# Side Chains at an Interface: A Nanobody Against a Serpentinicella Phosphoesterase

The target is a phosphoesterase from Serpentinicella, possibly one domain of a larger protein. The binder is a nanobody, a single antibody domain that contacts its target mainly through three loops, CDR1, CDR2 and CDR3.

Target sequence: MRIGILGDSHEQVKDIDRCIKKLNNVNIIIHTGDMLKDALYITRKHNIPVIGVRGNCDPYNAGEEEILYTANNYNILICHGHNYGVKSSLKMILHRGKNANAHIIVFGHTHIPYYEQVDSIHLLNPGSLAFPRGFSKKSVAIIEINERISIKHIEV

Starting nanobody sequence: EVQLVESGGGLVQPGGSLRLSCAASGFTFSSYTMSWVRQAPGKGLEWVSYIIANGFFTNYADSVKGRFTISRDNSKNTLYLQMNSLRAEDTASYYCARGNSVDRDFDVWGQGTLVTVSS

Structure prediction before any mutation:
Amino acid sequence: MRIGILGDSHEQVKDIDRCIKKLNNVNIIIHTGDMLKDALYITRKHNIPVIGVRGNCDPYNAGEEEILYTANNYNILICHGHNYGVKSSLKMILHRGKNANAHIIVFGHTHIPYYEQVDSIHLLNPGSLAFPRGFSKKSVAIIEINERISIKHIEV
Amino acid sequence: EVQLVESGGGLVQPGGSLRLSCAASGFTFSSYTMSWVRQAPGKGLEWVSYIIANGFFTNYADSVKGRFTISRDNSKNTLYLQMNSLRAEDTASYYCARGNSVDRDFDVWGQGTLVTVSS
């Protein structure tokens, strides 16, 4: 199973269309928020299923702030991260993931790509598709789940 | 036994270059974000650079940006720091560190390798 990961796309449709070309053969896309309406754009324009969460720039009534999604018996905690202070520390989001029995945590908000495995949990930020920070580049990620979890970032 | 062993330090003239290595053993190196941290004589610890587990993203302290390059080879369990345009203020013991670099919460450290930049 092949999952595309993107977020912090901030209504930049040209960047979205470009990244879809690089996310070939994904079964589903996870959108980490900012802006959740970009998930609807992807579904309409590109006919790819998208699971999206609300970020800090999204209206308070737009979708869910957090989703626990199970793929091939792996639990994926999906959130934007702004409620967990991810710009300052990863301790709160890791604690939440442990309590949710997550195997993978996917978040955004920082506009900086990140990947690490901490206490057997894969902790992933795809970076910003539109407005990277910290001298990072526009990026997305792919999770591949077969007999094991494989994660890579892709420059857009 | 989890170990990090630095090498490549030495005496170098200002403007010179040096490449540090850090050999990792006893853990799955490719699963961890890695950092370089330095300590000048009589000073506190200063974070220098980090590289995320898959190598996709690197970050640097302002004091070394543009002069230092962090890299990793996950097939060799080795972390590197290429230091160019060295200055006297780069004189320090350089440590390889494992841990969550966002929190600066490092749980494994190497012994350090001394870099001296002097005429």
């Amino acid at each position: 199973m092949r999952i595309g990961i993107l977020g912090d796309s901030h209504e930049q449709v040209k960047d979205i269309d470009r990244c879809i070309k690089k996310l070939n053969n994904v079964n589903i896309i996870i959108h980490t928020g900012d802006m959740l309406k970009d998930a609807l754009y992807i579904t309409r324009k590109h006919n790819i299923p998208v699971i999206g969460v609300r970020g800090n720039c999204d209206p308070y009534n737009a979708g869910e702030e957090e989703i626990l999604y199970t793929a091939n018996n792996y639990n994926i905690l999906i959130c934007h991260g702004h409620n967990y202070g991810v710009k300052s520390s990863l301790k709160m989001i890791l604690h939440r993931g442990k309590n949710a029995n997550a195997h993978i945590i996917v978040f955004g908000h920082t506009h900086i790509p990140y990947y690490e495995q901490v206490d057997s949990i894969h902790l992933l930020n795809p970076g910003s598709l539109a407005f990277p920070r910290g001298f990072s580049k526009k990026s997305v990620a792919i999770i591949e789940i077969n007999e094991r979890i494989s994660i890579k970032h892709i420059e857009v | 036994e989890v170990q990090l062993v630095e090498s490549g330090g030495g005496l170098v003239q200002p403007g010179g270059s040096l490449r540090l290595s850090c050999a990792a053993s006893g853990f799955t190196f490719s699963s961890y974000t890695m950092s370089w941290v330095r300590q000048a004589p009589g000073k506190g610890l200063e974070w220098v650079s980090y590289i995320i587990a898959n190598g996709f993203f690197t970050n640097y302290a302002d004091s070394v940006k543009g002069r230092f390059t962090i890299s990793r080879d996950n097939s060799k369990n080795t972390l590197y720091l290429q230091m160019n345009s060295l200055r006297a203020e780069d004189t320090a013991s350089y440590y390889c560190a494992r841990g969550n670099s966002v929190d600066r919460d490092f749980d494994v450290w190497g012994q350090g390798t001394l870099v001296t930049v002097s005429s």

Residues are numbered sequentially along each chain shown, not by an antibody scheme. Every structure and outcome below is a prediction model's judgment of the interface, not a laboratory result.

## The site

The target's surface here centers on a strand, Tyr114 to Val118. On one side lies a helix with Ser88, Leu90, Lys91 and Leu94; on the other are the loop residues Ile112, Pro113, Gly134 and Ser136, with His153 and Ile154 on a nearby strand. The site is mixed: greasy and aromatic patches, a positive charge at Lys91, a negative one at Glu116, and exposed backbone.

In the starting model, the binder's CDR1 and CDR2 run along the strand. Ser31 pairs backbone to backbone with the target's Gln117, and Ala53 does the same with Tyr115. Thr33 hydrogen-bonds to Tyr114 and Glu116. Phe56 and Phe57 cover the loop side, while in CDR3 Val102, Asp103 and Asp105 face the helix, Asp105 forming a salt bridge with Lys91.

Each step changes the best design so far, called the baseline.

## Step 1: Y32V

The mutation Y32V, in CDR1, is predicted to bind far more weakly, so the baseline stays as it is. Tyr32 makes only slight contact with the target's Glu116 and Gln117, and with Val32 the model no longer settles on a reliable placement. Valine is smaller and lacks the hydroxyl, but such light contacts do not explain so large a drop.

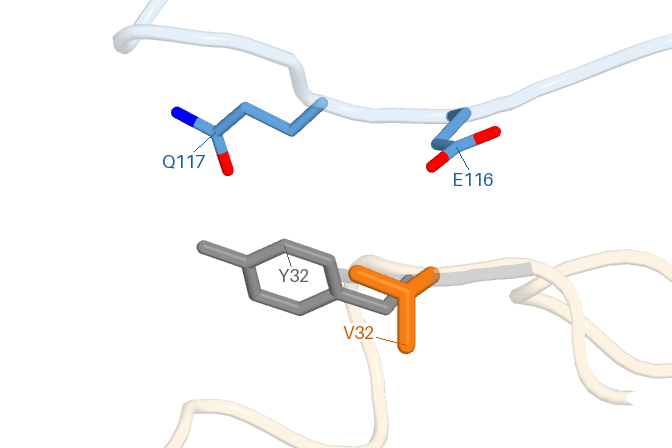
Close-up of Y32V with the target's Glu116 and Gln117; the old side chain is gray, the new one orange and the target's residues blue. Each close-up shows one of several predicted models, with close polar atoms joined by dashes; the text goes by what most predictions agree on, which may be fewer bonds.

## Step 2: T33K and A53I

T33K in CDR1 and A53I in CDR2 arrive together, and the pair scores far below the baseline, which is kept. Thr33 had hydrogen bonds to the target's Tyr114 and Glu116; Ala53 sat against Tyr115 and paired with its backbone. Neither replacement has a dependable pose. One possible reason is bulk, since both new side chains are much larger than the old ones. The step cannot say which mutation matters more.

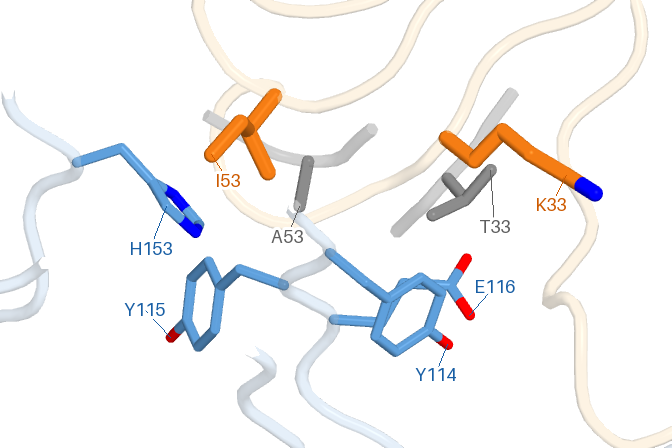
Close-up of T33K and A53I with the target's Tyr114, Tyr115, Glu116 and His153.

## Step 3: F57M

F57M, a single CDR2 mutation, scores below the baseline, a plain loss rather than a very large one. The baseline is unchanged. Phe57 rests on the target's Ile112, Pro113 and Ser136, and the model cannot place Met57 there with confidence. Methionine is hydrophobic too, so the loss of the flat aromatic ring is the likelier cause.

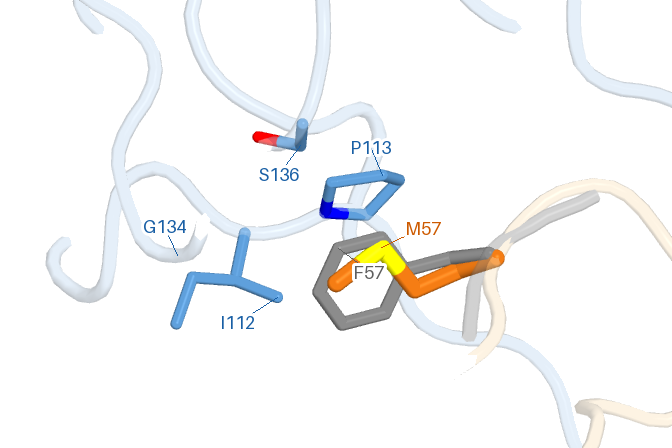
Close-up of F57M with the target's Ile112, Pro113, Gly134 and Ser136.

## Step 4: S31G, A53G, N100I and D103H

Four mutations come at once: S31G in CDR1, A53G in CDR2, and N100I and D103H in CDR3. Together they are predicted to bind far more weakly, and none is carried forward. Ser31 and Ala53 both pair with the target's strand, Asn100 only grazes it and the helix, and Asp103 hydrogen-bonds to Ser89 and to the backbone of Leu90. All four positions lose a trustworthy pose. Glycine's flexibility may loosen the two pairing positions, but the blame cannot be divided.

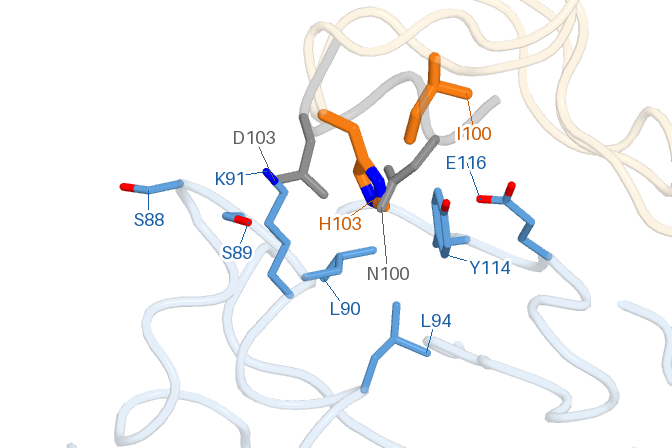
Close-up of D103H and N100I with the target's Ser88, Ser89, Leu90, Lys91, Leu94, Tyr114 and Glu116.

## Step 5: Y32F, I52Q, G99E and S101T

This step combines Y32F in CDR1, I52Q in CDR2, and G99E and S101T in CDR3. The set scores far below the baseline, which stands. Ile52 is the only one of the four with a substantial contact, against the target's Tyr114; the others touch the strand lightly. No new contact can be read reliably. A plausible contributor is G99E, which brings a negative charge near the target's Glu116, though nothing here isolates it.

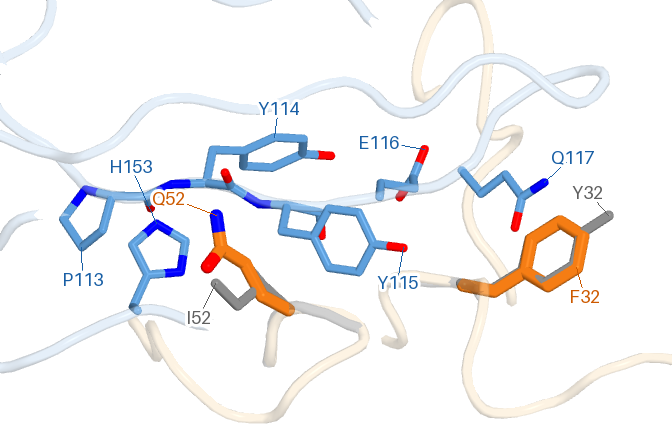
Close-up of I52Q and Y32F, the variant laid onto the earlier design's pose, with the target's Pro113, Tyr114, Tyr115, Glu116, Gln117 and His153.

## Step 6: F57L and D105Q

With F57L in CDR2 and D105Q in CDR3, the design is predicted to bind far more weakly; the baseline remains. Phe57 covers the target's Ile112, Pro113 and Ser136, and Asp105 forms the salt bridge with Lys91. Glutamine is uncharged, so it cannot keep that salt bridge, and leucine has no ring. Either loss could contribute, and the new pose is too uncertain to tell.

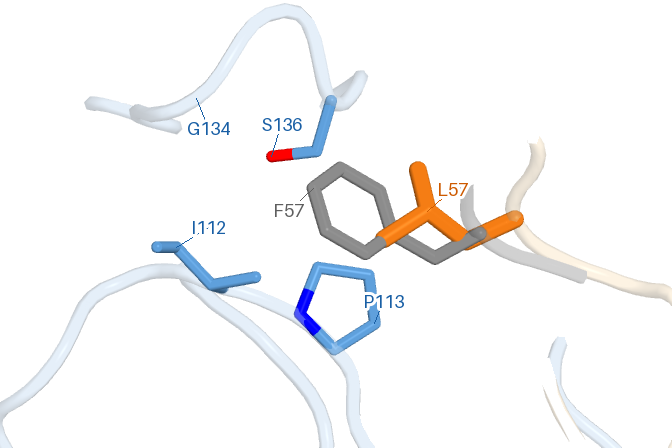
Close-up of F57L with the target's Ile112, Pro113, Gly134 and Ser136.

## Step 7: S31Y and F57Y

S31Y in CDR1 and F57Y in CDR2 are predicted to bind more tightly, and both enter the baseline. Tyr31 keeps the backbone pairing with the target's Gln117, then adds packing on Gln117 and His122 and a side-chain hydrogen bond to the backbone of Ile149. Tyr57 keeps the contacts of Phe57 and gains a hydrogen bond to the backbone of Gly134. Tyrosine probably suits both places because it offers a ring and a polar hydroxyl together. How much each mutation adds is unresolved.

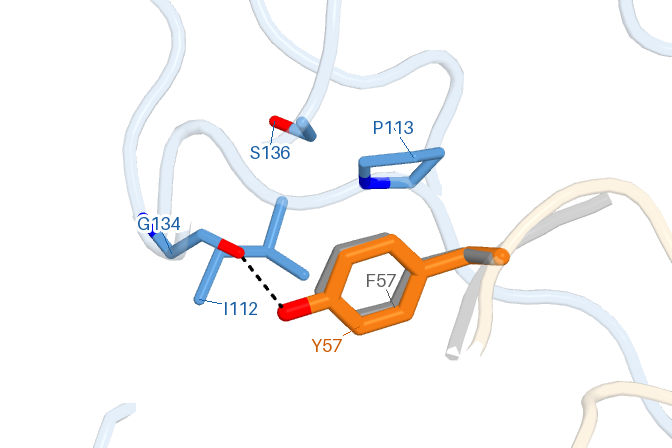
Close-up of F57Y with the target's Ile112, Pro113, Gly134 and Ser136.

## Step 8: Y32N, A53G, F56G and Y57F

Y32N in CDR1 joins three CDR2 mutations, A53G, F56G and Y57F. The combination scores far below the baseline, so Tyr31 and Tyr57 stay in an otherwise unchanged design. Phe56 has broad contacts with the target's Pro113, Ser139, His153, Ile154 and Glu155, and glycine has no side chain to replace them. That is a likely source of the loss, but the other three mutations are tangled up with it, and the model gives no reliable pose.

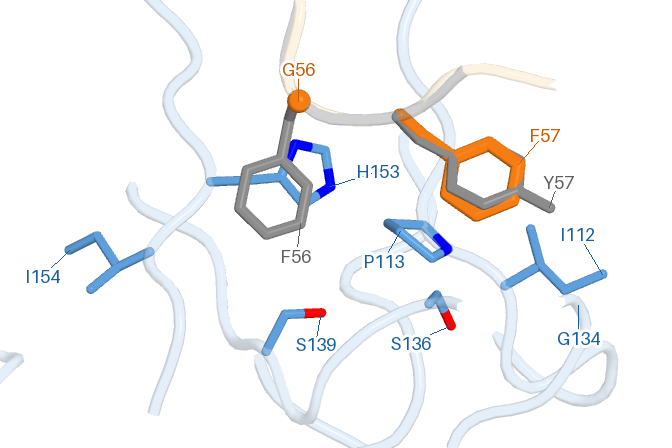
Close-up of Y57F and F56G, the variant laid onto the earlier design's pose, with the target's Ile112, Pro113, Gly134, Ser136, Ser139, His153 and Ile154.

## Step 9: T33K, I52V, N100Y and D103E

T33K, I52V, N100Y and D103E span all three CDRs, and as a group they are predicted to bind far more weakly. None is kept. In the baseline, Thr33 hydrogen-bonds to the target's Glu116 and to the backbone of Tyr115, and Asn100 hydrogen-bonds to Tyr114. I52V and D103E are conservative changes, so the bulkier Lys33 and Tyr100 are the more natural suspects; with no clear pose, that stays a suspicion.

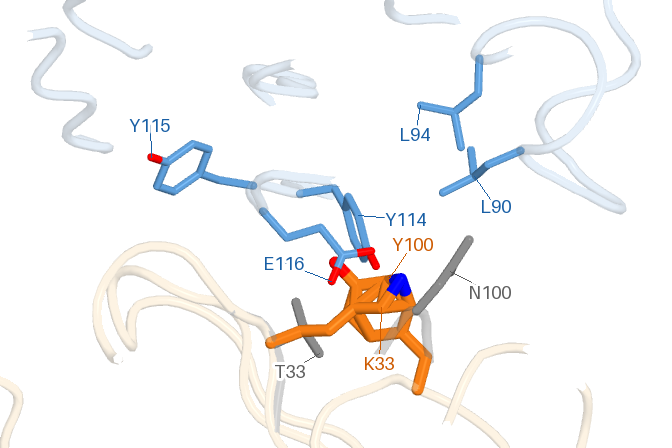
Close-up of N100Y and T33K, the variant laid onto the earlier design's pose, with the target's Leu90, Leu94, Tyr114, Tyr115 and Glu116.

## Step 10: Y31S, T33G, I52T and F56L

Here Y31S and T33G alter CDR1 while I52T and F56L alter CDR2. The result scores far below the baseline, which is retained. All four mutations shrink the side chain or remove a ring, at positions touching the target from His122 across the strand to Pro113 and His153. The shared loss of contact surface may explain the drop, though the new arrangement is not modelled with confidence.

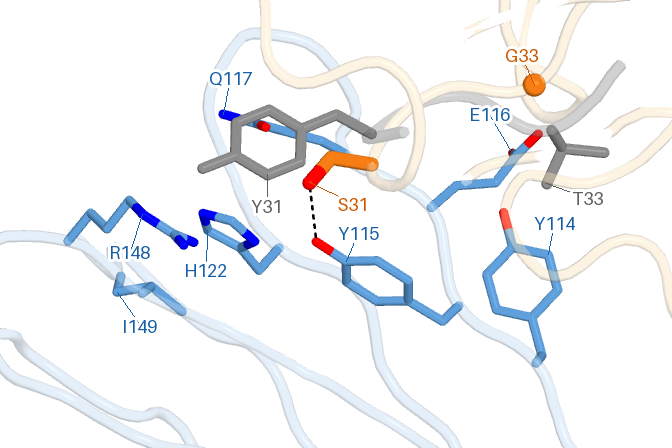
Close-up of Y31S and T33G with the target's Tyr114, Tyr115, Glu116, Gln117, His122, Arg148 and Ile149.

## Step 11: Y31S, I52T, Y57F and S101F

Y31S, I52T and Y57F are combined with S101F in CDR3, and the design is predicted to bind far more weakly. The baseline holds. Y31S and Y57F simply restore the starting residues, so the new elements are I52T and S101F. Threonine is smaller and more polar than the isoleucine that packs on the target's Tyr114, which may hurt. Ser101 barely meets the target, and no dependable pose shows what Phe101 does.

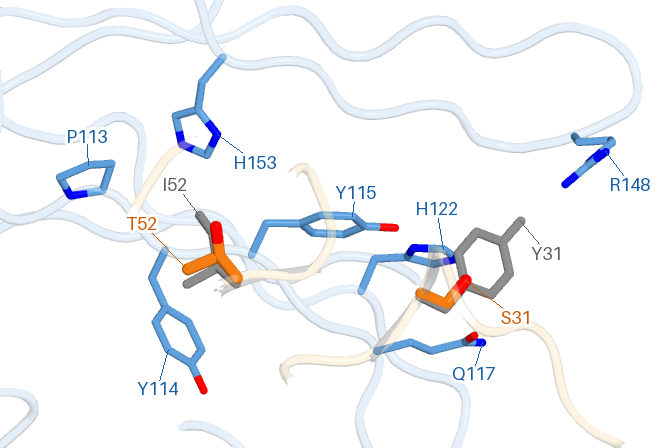
Close-up of Y31S and I52T, the variant laid onto the earlier design's pose, with the target's Pro113, Tyr114, Tyr115, Gln117, His122, Arg148 and His153.

## Step 12: Y31S, Y32K, N54D and D105T

Y31S, Y32K, N54D and D105T together score level with the baseline, so nothing is adopted. This time the contacts are readable. Ser31 keeps only the backbone pairing with the target's Gln117, and Thr105 loses the salt bridge with Lys91. Against that, Lys32 hydrogen-bonds to the backbone of Gln117, and Asp54 reaches Lys152 and His153. Gains and losses may cancel, but the total cannot show the share of each.

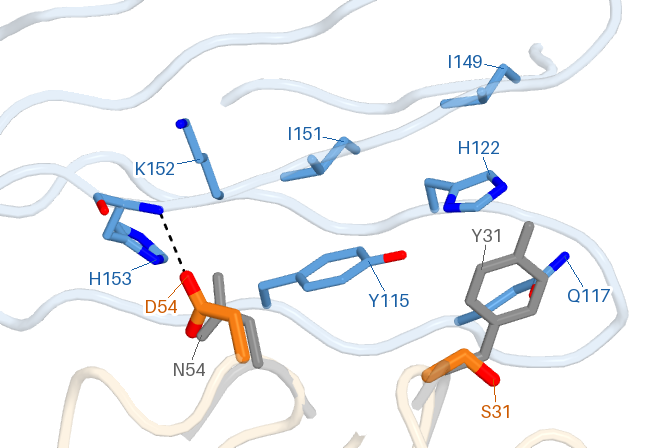
Close-up of Y31S and N54D with the target's Tyr115, Gln117, His122, Ile149, Ile151, Lys152 and His153.

## Step 13: N100F

N100F, alone in CDR3, is predicted to bind far more weakly, and Asn100 stays. In the baseline this asparagine hydrogen-bonds to the target's Tyr114. Phenylalanine has no polar group on its side chain to replace that bond and is much bulkier, a reasonable explanation for the loss, although the model offers no firm pose to check it against.

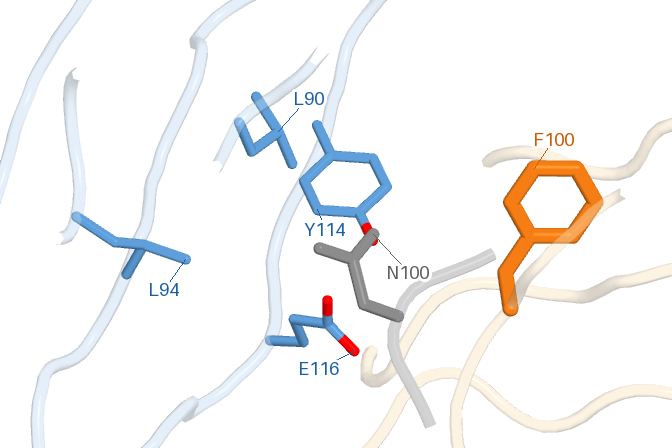
Close-up of N100F, the variant laid onto the earlier design's pose, with the target's Leu90, Leu94, Tyr114 and Glu116.

## Step 14: Y32K

Y32K, now on its own, scores above the baseline and is carried forward. Where Tyr32 only brushed the target's Glu116 and Gln117, Lys32 forms a side-chain hydrogen bond to the backbone of Gln117. Its positive charge, close to Glu116, may also help. Nearby in CDR3, Val102 gains packing on Ser89.

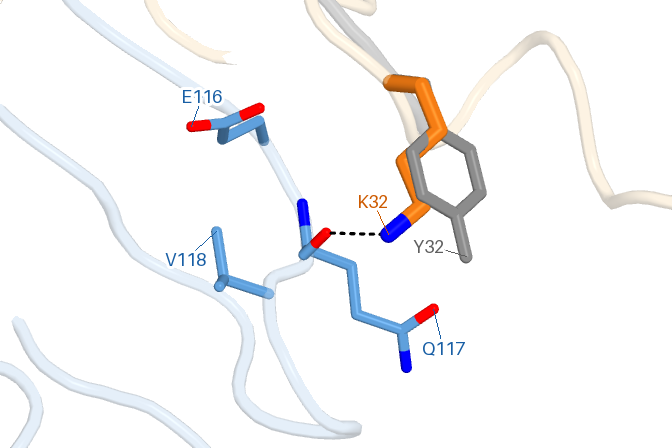
Close-up of Y32K with the target's Glu116, Gln117 and Val118.

## Step 15: T33I, N54D, G99Y and S101F

T33I, N54D, G99Y and S101F are predicted to bind more tightly as a set, and all four join the baseline. Ile33 gives up the hydrogen bonds of Thr33 and packs on the target's Tyr114 and Glu116. Asp54 packs on Lys152 and His153 and hydrogen-bonds to His153, side chain and backbone. Phe101 packs on Leu90 and Tyr114, while its backbone hydrogen-bonds to Glu116. Tyr99 still touches Glu116 only lightly. The likely gain is extra hydrophobic contact around Tyr114, plus a negative charge near Lys152, but no single mutation earns the credit.

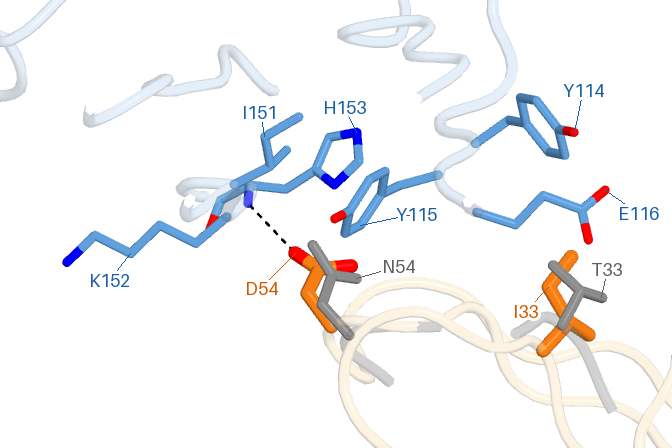
Close-up of N54D and T33I with the target's Tyr114, Tyr115, Glu116, Ile151, Lys152 and His153.

## Step 16: Y31S, I33T, F101M and D105T

Y31S, I33T, F101M and D105T bring a score far below the baseline, so all four are dropped. Ser31 still pairs with the target's Gln117 but loses His122 and Ile149. Thr33 regains a hydrogen bond to Glu116 and loses its packing on Tyr114, and Met101 no longer reaches Leu90. Asp105 had no steady contact by this stage, so D105T changes little that is visible. Reduced hydrophobic and aromatic contact is the probable reason.

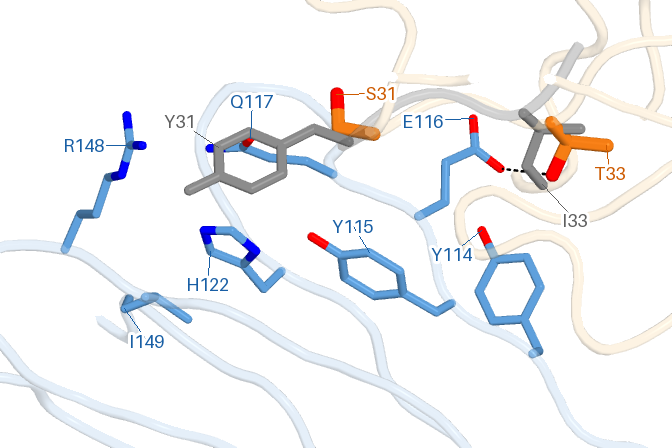
Close-up of Y31S and I33T with the target's Tyr114, Tyr115, Glu116, Gln117, His122, Arg148 and Ile149.

## Step 17: Y31S, I33T, N100S and F101V

Y31S, I33T, N100S and F101V are also predicted to bind far more weakly, leaving the baseline in place. Ser31 and Thr33 again give up packing. Val101 touches the target's Leu90 and Val118 but loses Tyr114 and the backbone hydrogen bond to Glu116, and neighboring Val102 loses its hold on Leu90 and Val118. Smaller side chains at positions 31, 33 and 101 plausibly leave the surface less well covered.

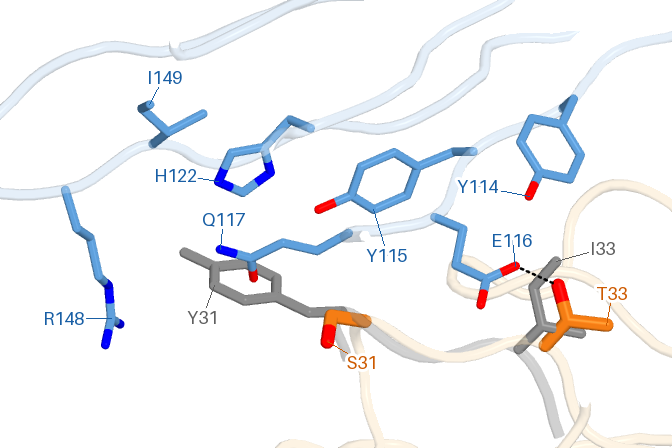
Close-up of Y31S and I33T with the target's Tyr114, Tyr115, Glu116, Gln117, His122, Arg148 and Ile149.

## The final design

The best design is the one reached at Step 15. It carries S31Y, Y32K, T33I, N54D, F57Y, G99Y and S101F, scores far above the starting design, and has a confidently predicted interface.

Final nanobody sequence: EVQLVESGGGLVQPGGSLRLSCAASGFTFSYKIMSWVRQAPGKGLEWVSYIIADGFYTNYADSVKGRFTISRDNSKNTLYLQMNSLRAEDTASYYCARYNFVDRDFDVWGQGTLVTVSS

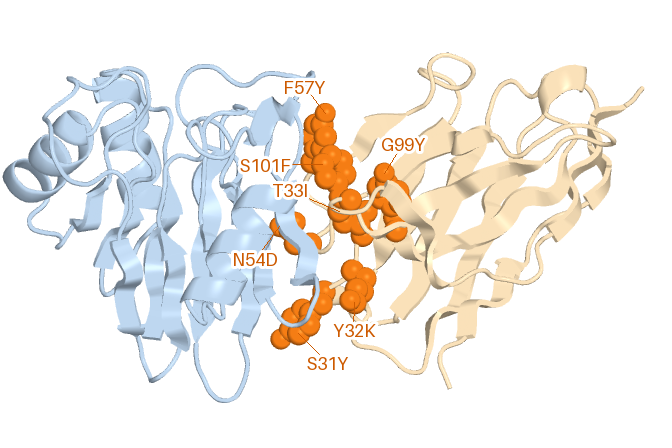
The whole final complex, with the target pale blue, the binder pale orange and the side chains that differ from the start shown as orange spheres.

## What this target wants from a binder

The predictions favor a binder that lies along the target's strand from Tyr114 to Val118 and covers both flanks. Backbone pairing by positions 31 and 53 with Gln117 and Tyr115 anchors the model. At 53, small alanine is favored; the sets with isoleucine or glycine there all fall, though never in isolation.

Position 31 favors tyrosine, which adds side-chain contacts to that pairing, but its own contribution is never separated. Position 32 gives the clearest lesson: lysine alone helps and valine alone hurts. Position 33 does well with isoleucine in the final setting, while sets placing lysine or glycine there fail.

On the loop side, position 57 favors an aromatic ring. Methionine alone is worse, and tyrosine adds a hydrogen bond to Gly134. Keeping Phe56 and Ile52 also looks wise, since every set that replaces either one loses. Aspartate at 54 suits the area around Lys152 and His153, again judging only from sets.

In CDR3, Asn100 is best left alone, as phenylalanine there is costly by itself. Phenylalanine at 101 appears in both a losing and a winning set, so its value seems to depend on its partners. The salt bridge from Asp105 to Lys91 features in the early models but not in the final interface, so it looks less essential than it first appears.

What to avoid, as far as these predictions go, is trimming the hydrophobic and aromatic side chains that cover the strand and loops, or forcing bulk into position 100.